Mutating a minibinder against a Rhizobium tail terminator

The target is a tail terminator protein from Rhizobium, or possibly one domain of it. The site is a stretch of β-strands with a largely nonpolar surface, bordered by loops that carry several charged side chains.

Target sequence: MATFSDAVNAIEARLRDNWSATPIAFENDNEPETAGPDGKRKPWVLCEVVTTRSAIKSVGRPGNHITVTNGIVALTLFVPRGGGKTGREQARILADDLADIFRTVRFHQVEPGVYVQTWTPEIGPGNHAKSENPSGSWWAMSIMTPFEFYHRA

Starting binder: MSRRRRRFIAYELLLLARRLGLRDPEPEIEEILDELAEEFGEVEDEEDFAEALDEAVRRFRRRARRR

Computed backbone of the complex, before any changes:
Amino acid sequence: MATFSDAVNAIEARLRDNWSATPIAFENDNEPETAGPDGKRKPWVLCEVVTTRSAIKSVGRPGNHITVTNGIVALTLFVPRGGGKTGREQARILADDLADIFRTVRFHQVEPGVYVQTWTPEIGPGNHAKSENPSGSWWAMSIMTPFEFYHRA
Amino acid sequence: MSRRRRRFIAYELLLLARRLGLRDPEPEIEEILDELAEEFGEVEDEEDFAEALDEAVRRFRRRARRR
Repeated sequence: MATFSDAVNAIEARLRDNWSATPIAFENDNEPETAGPDGKRKPWVLCEVVTTRSAIKSVGRPGNHITVTNGIVALTLFVPRGGGKTGREQARILADDLADIFRTVRFHQVEPGVYVQTWTPEIGPGNHAKSENPSGSWWAMSIMTPFEFYHRA
Repeated sequence: MSRRRRRFIAYELLLLARRLGLRDPEPEIEEILDELAEEFGEVEDEEDFAEALDEAVRRFRRRARRR
């Protein structure tokens, strides 16, 4: 039986398999090593998979019910603050590349009717006042991609 | 505020609710979104959108502390 945990694992695996430009942190990970003795911080990405609504979509036919869980693949790109125009441009390139990983794709087809379908990613503005990121002065951009997880019950 | 930008802020607040362990955040999120739509009107440039998002986060944190 396919579970939400299977969908999360598939989403995380897709990111891991397709993204090598920066370190990735998943939920309950420590923040990656950022500043070393040289004082230079590196960009990094946080991946969070969140349900927005869980719903059963029944078609009303005996023995052929479709179950759908809706969620968001939330990618947060952190870059060092203070990079100016060049830093913003570089961050936007990374954000575009991240968005493409989950742009309208279907994966995790383990059996008929079981798969993850993502839709259109949306890239938000750079964020100046992320108070929940106190460890450093980061400029952050969010890439939010809706997904649907389909399975039969 | 456009439907697209409203949806983006909604997602950000859902993420925040999850990080804070809050249940059933949707009514408070919708209330904040309604407030911001009225106060910010049409949000056309990126700086105004970023400001709206920051304000949404601040308001949601205040409401979360009251729970």

The binder is a helical protein of 67 residues. Its first helix lies across the strands, and its third meets the loop around the target's Pro125. Nothing here is measured: the structures are computed, and each effect on binding reflects a prediction model's judgment of the interface. Each step mutates the reference, meaning the best design so far.

We begin with glutamate 26 to methionine and leucine 53 to phenylalanine. Glu26, in the second helix, has no steady target contact, and Leu53, in the third, only grazes the target's Asn127. Next to the reference, this variant is predicted to bind worse. Met26 stays clear of the target, while Phe53 rests on its Pro125 and Asn127. The added contact does not explain the loss, and both mutations are dropped.

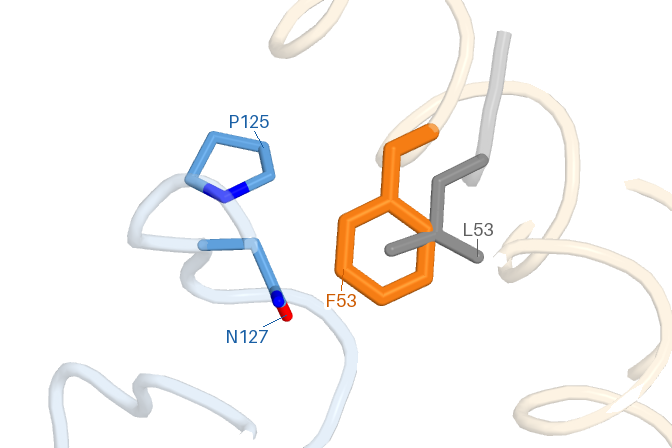
Leucine 53 to phenylalanine beside the target's Pro125 and Asn127, with the old side chain gray, the new one orange and target residues blue. Throughout, dashed lines are the polar contacts of just the one model drawn; the text goes by what most predictions agree on, which may be fewer bonds.

Next is leucine 15 to valine, in the first helix, where the leucine lies against the target's Glu48, Val50, Ala74 and Met144. The mutation renders the binder far more potent in the prediction. Valine touches just Ala74 and Met144, so the shorter side chain probably lets the helix settle onto the strands without crowding Glu48. This variant becomes the reference.

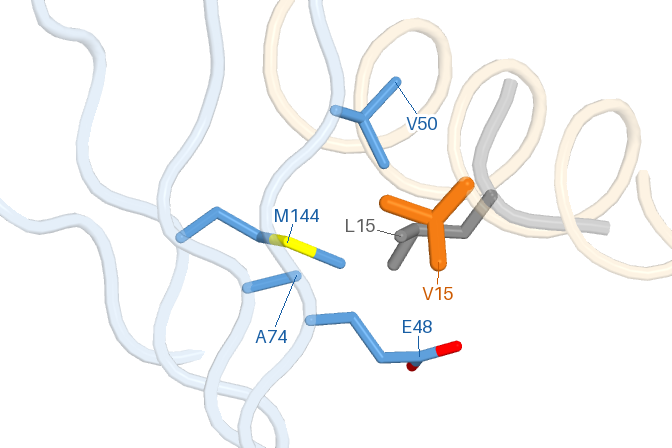
Leucine 15 to valine, with the target's Glu48, Val50, Ala74 and Met144.

Valine 15 to methionine then replaces the side chain resting on the target's Ala74 and Met144. Computed affinity falls sharply. Methionine reaches Glu48 and Val50 and keeps Ala74 but loses Met144, while the binder's Val57 picks up the target's Ala129. Length again seems to be the problem, and valine stays.

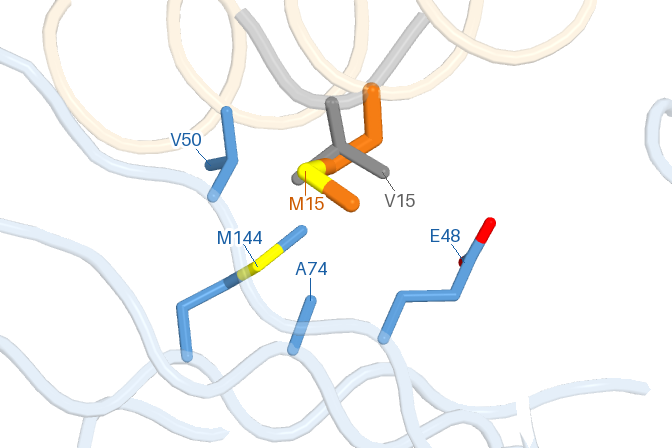
Valine 15 to methionine, with the target's Glu48, Val50, Ala74 and Met144.

The following step pairs valine 15 to leucine with arginine 18 to glutamate. Val15 sits on the target's Ala74 and Met144; Arg18, a turn further along, forms a salt bridge with its Glu27 and leans on Val50. The variant is modelled as a weaker binder than the reference. Leu15 meets Glu48 again, Glu18 keeps only Val50, and the binder's Arg4 no longer packs against the target's Glu122. Restoring leucine could account for the loss by itself, so the effect of the charge reversal is unclear.

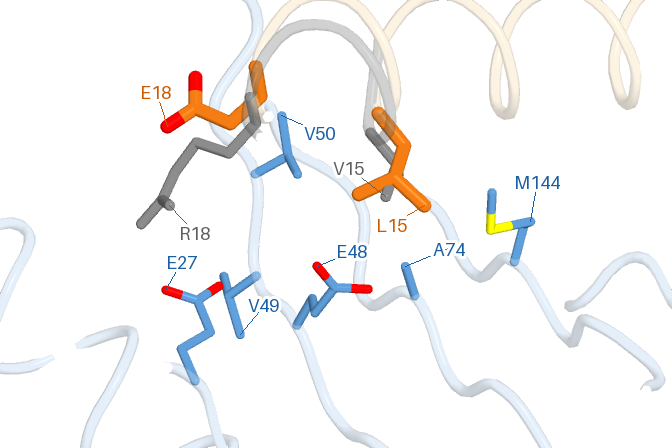
Valine 15 to leucine and arginine 18 to glutamate, with the target's Glu27, Glu48, Val50, Ala74 and Met144.

In the third helix, phenylalanine 49 to tyrosine adds a hydroxyl to a ring lying on the target's Pro125. This leaves predicted potency about the same. Tyrosine keeps that contact, as expected of a similar ring. The binder's Leu53 and Asp54 gain contacts with the target's Asn127, and Asp54 also with Ala129, to no evident benefit. Phe49 is retained.

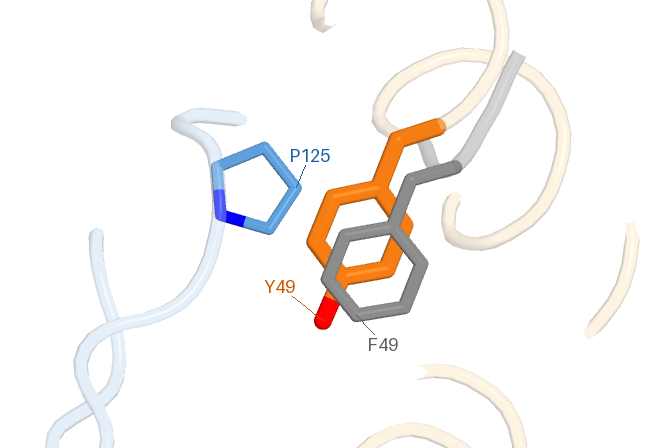
Phenylalanine 49 to tyrosine, with the target's Pro125.

Alanine 50 to histidine alters the neighboring residue, which also touches the target's Pro125. Expected affinity falls relative to the reference. Histidine still meets the proline, but the binder's Leu53 loses its own contact there, suggesting that extra bulk props the helix away from the loop.

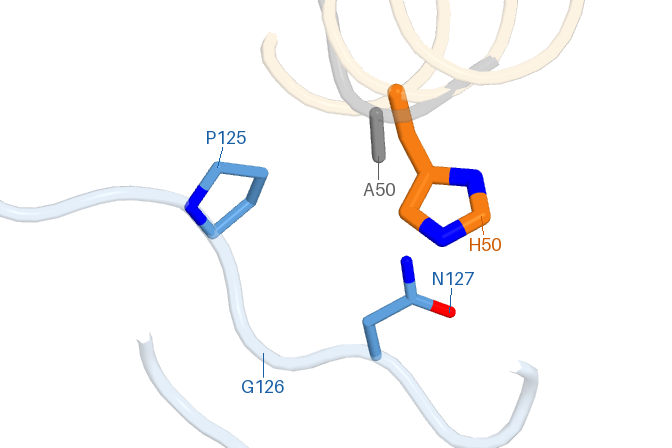
Alanine 50 to histidine, with the target's Pro125, Gly126 and Asn127.

Arginine 61 to aspartate, late in the third helix, reverses a charge paired with the target's Glu132. The variant is predicted to bind about as well as the reference. Aspartate finds no steady partner, so this peripheral salt bridge appears to be worth little. The reference is unchanged.

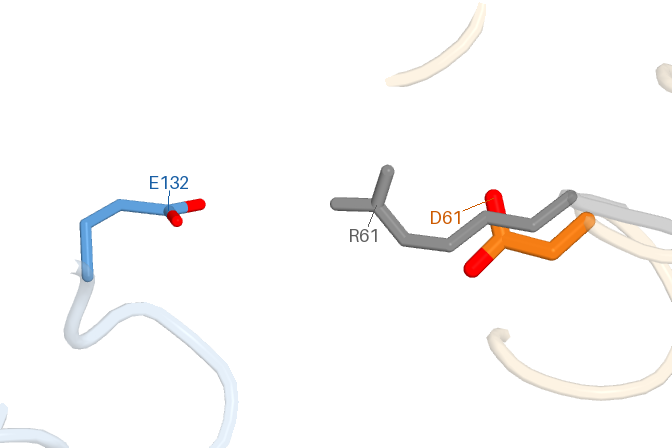
Arginine 61 to aspartate, with the target's Glu132.

Arginine 4 to tyrosine comes next, together with alanine 50 to methionine. Arg4, early in the first helix, packs against the target's Glu122 and forms a salt bridge with it; Ala50 touches Pro125. The pair makes the binder less potent in the model. Tyr4 stays on Glu122 and hydrogen-bonds to the target's Ile123 backbone. Met50 keeps Pro125, but Leu53 again loses it. That echoes the histidine result, though either mutation could be responsible.

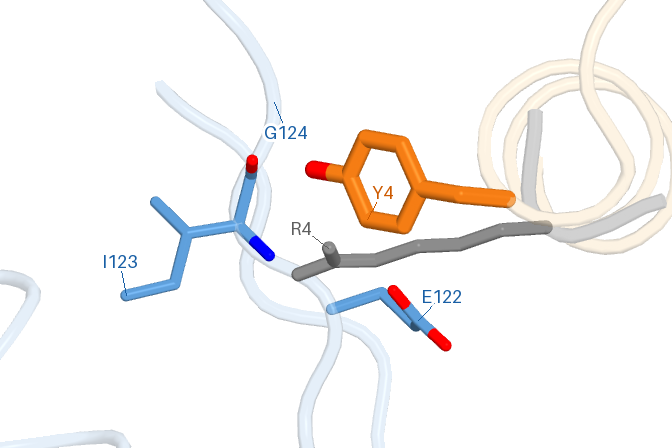
Arginine 4 to tyrosine, with the target's Glu122, Ile123 and Gly124.

We then combine arginine 18 to glutamine with leucine 53 to phenylalanine. Arg18 engages the target's Glu27 and Val50, and Leu53 rests on its Pro125. Predicted affinity drops steeply. Gln18 keeps Val50 and trades the salt bridge for a hydrogen bond to the target's Val49 backbone, while the binder's Val15 gains Val50. Phe53 leaves the proline for Lys130. Phenylalanine 53 has now appeared in two weaker variants, which makes it suspect, but never alone.

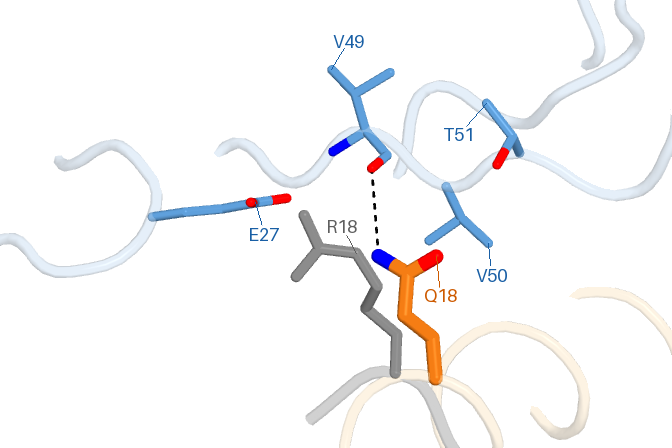
Arginine 18 to glutamine, with the target's Glu27, Val49, Val50 and Thr51.

Arginine 4 to tyrosine with arginine 7 to lysine changes both first-helix residues that form salt bridges with the target's Glu122. Compared with the reference, the variant is computed to bind less well. Tyr4 hardly reaches the glutamate and Lys7 makes no steady contact, although the binder's Asp54 gains the target's Ala129. Losing both bridges is a plausible cause.

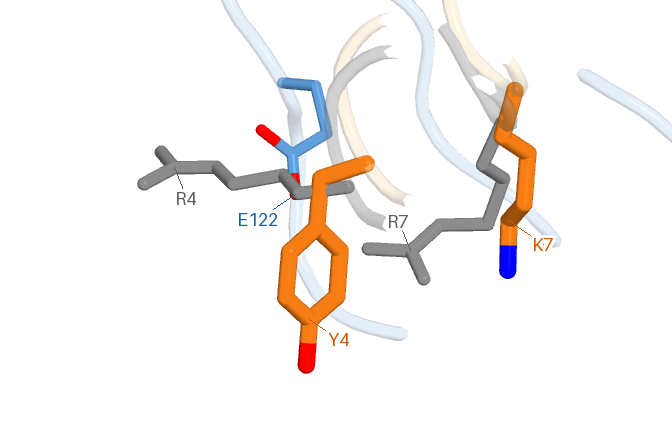
Arginine 4 to tyrosine and arginine 7 to lysine, with the target's Glu122.

Arginine 4 to leucine changes just one of those partners of the target's Glu122. The binder comes out neither more nor less potent in the prediction. Leucine still lies against the glutamate, and with Arg7 present, one positive charge may be enough. The reference keeps Arg4.

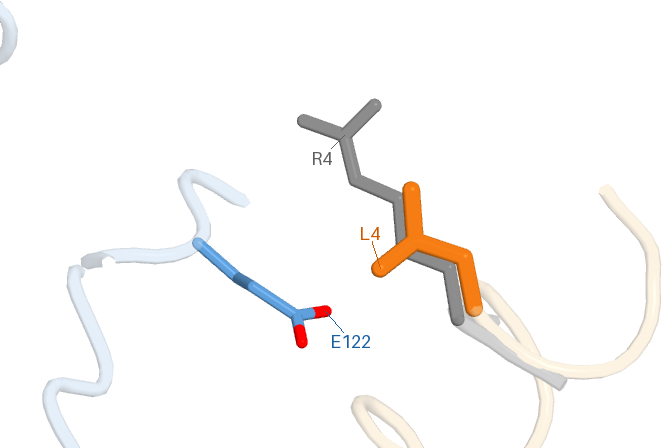
Arginine 4 to leucine, with the target's Glu122.

Tyrosine 11 to aspartate and valine 15 to alanine alter the middle of the first helix. Tyr11 covers the target's Ile72, Met144 and Pro146, and Val15 its Ala74 and Met144. Modelled affinity falls a long way. The binder can no longer be placed with confidence, so there are no contacts to interpret. Removing nonpolar bulk and bringing a charge to this greasy patch probably undermines the interface, though the two effects cannot be separated.

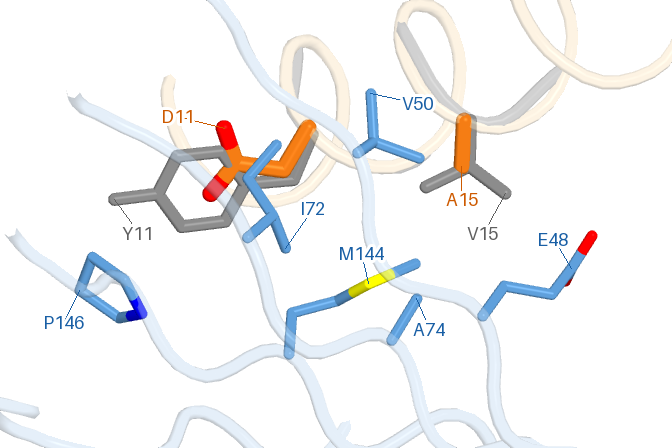
Tyrosine 11 to aspartate and valine 15 to alanine, laid onto the earlier design's pose, with the target's Ile72, Ala74, Met144 and Pro146.

Phenylalanine 49 to leucine removes the ring that lies on the target's Pro125. The variant is expected to bind about as well as the reference. Leucine keeps the contact, so aromaticity seems unnecessary. The binder's Glu46 gains a salt bridge with the target's Arg92, while its Phe8 and Leu53 lose the target's Ile123 and Pro125, respectively. The mutation is not kept.

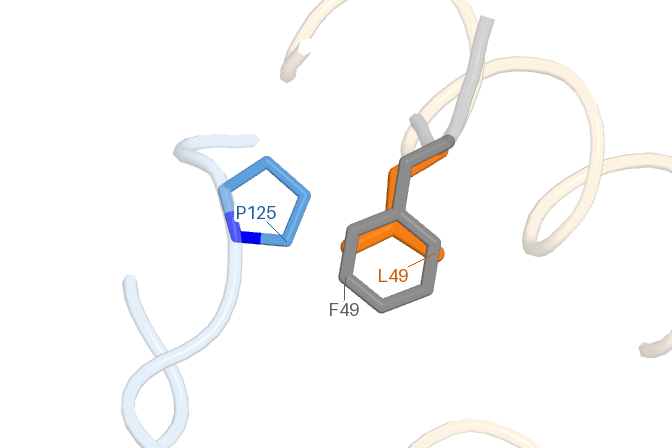
Phenylalanine 49 to leucine, with the target's Pro125.

Arginine 18 to isoleucine replaces the residue contacting the target's Glu27 and Val50. This makes the binder much less potent in the prediction. No reliable binding pose emerges, so contacts offer no explanation. A β-branched side chain may fit poorly here, but that is conjecture, and Arg18 stays.

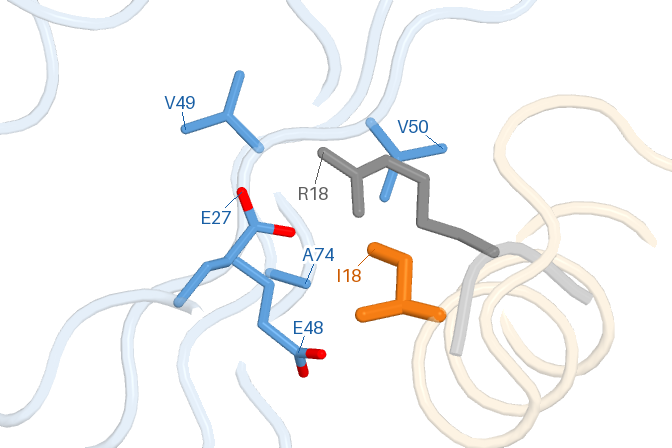
Arginine 18 to isoleucine, laid onto the earlier design's pose, with the target's Glu27, Glu48, Val49 and Val50.

Glutamate 12 to tyrosine and leucine 14 to isoleucine both lie in the first helix. Glu12 forms a salt bridge with the target's Lys130, hydrogen-bonds to Ser142 and touches Met144; Leu14 touches Ile72. Predicted affinity rises. Tyr12 gives up the polar bonds and packs against Ser142 and Met144, Ile14 spans Thr52 and Ile72, and the binder's Phe49 gains the target's Gly124. Broader nonpolar coverage of the strands is the likely reason, though neither mutation can be credited alone. Both enter the new reference.

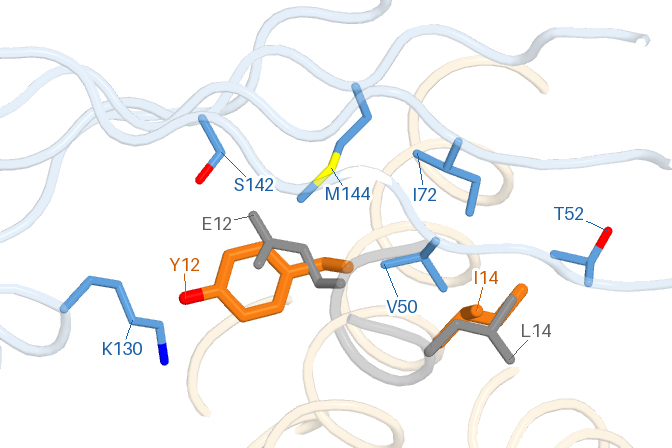
Glutamate 12 to tyrosine and leucine 14 to isoleucine, with the target's Thr52, Ile72, Lys130, Ser142 and Met144.

Arginine 18 to alanine trims a residue that now contacts the target's Glu27, Val50 and Val49 backbone. The variant is modelled to bind about as well as the new reference. Alanine keeps only Val50, and the binder's Tyr12 loses the target's Ser142. The salt bridge seems dispensable in this background, so its loss alone is a poor explanation for the isoleucine result. Arg18 remains.

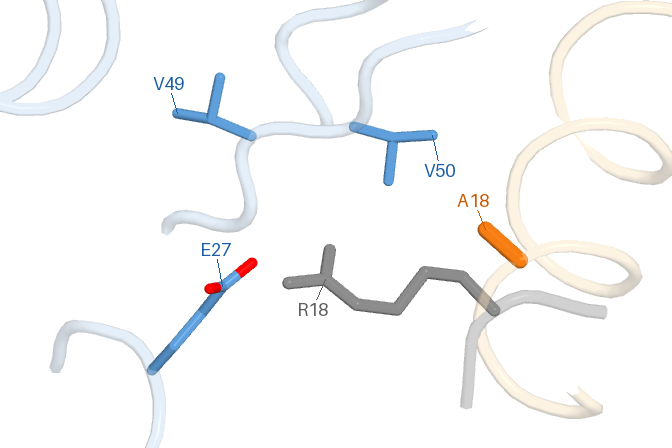
Arginine 18 to alanine, with the target's Glu27, Val49 and Val50.

Valine 15 to isoleucine adds one carbon to a side chain now seated on the target's Val50, Ala74 and Met144. The mutation lowers computed potency. Isoleucine keeps all three contacts and adds Ile72, yet like leucine and methionine it is probably too large for the space. Valine stays.

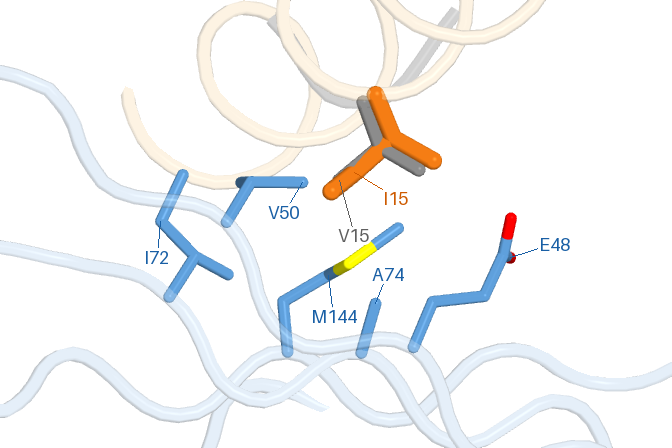
Valine 15 to isoleucine, with the target's Val50, Ile72, Ala74 and Met144.

The best design overall carries leucine 15 to valine, glutamate 12 to tyrosine and leucine 14 to isoleucine. Its interface is modelled with confidence, and it is predicted to bind far better than the starting design.

Final binder: MSRRRRRFIAYYLIVLARRLGLRDPEPEIEEILDELAEEFGEVEDEEDFAEALDEAVRRFRRRARRR

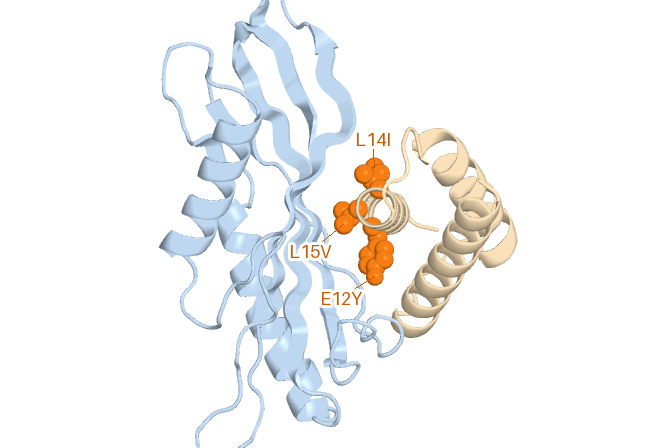
The whole final complex, with the target pale blue, the binder pale orange and side chains that differ from the start as orange spheres.

For this target, the predictions favor a first helix that covers the strands around the target's Met144 with closely fitted nonpolar and aromatic side chains: the binder's Phe8 (never varied), Tyr11, the pair Tyr12 and Ile14, and above all Val15. They disfavor anything larger than valine at 15, and also aspartate at 11 combined with alanine at 15. Against the target's Pro125, they favor alanine at binder position 50, accept phenylalanine, tyrosine or leucine at 49, and lean toward leucine over phenylalanine at 53. The salt bridges from the binder's Arg4, Arg18 and Arg61 each appear expendable, but the models suggest keeping a positive partner for the target's Glu122 and avoiding isoleucine at binder position 18.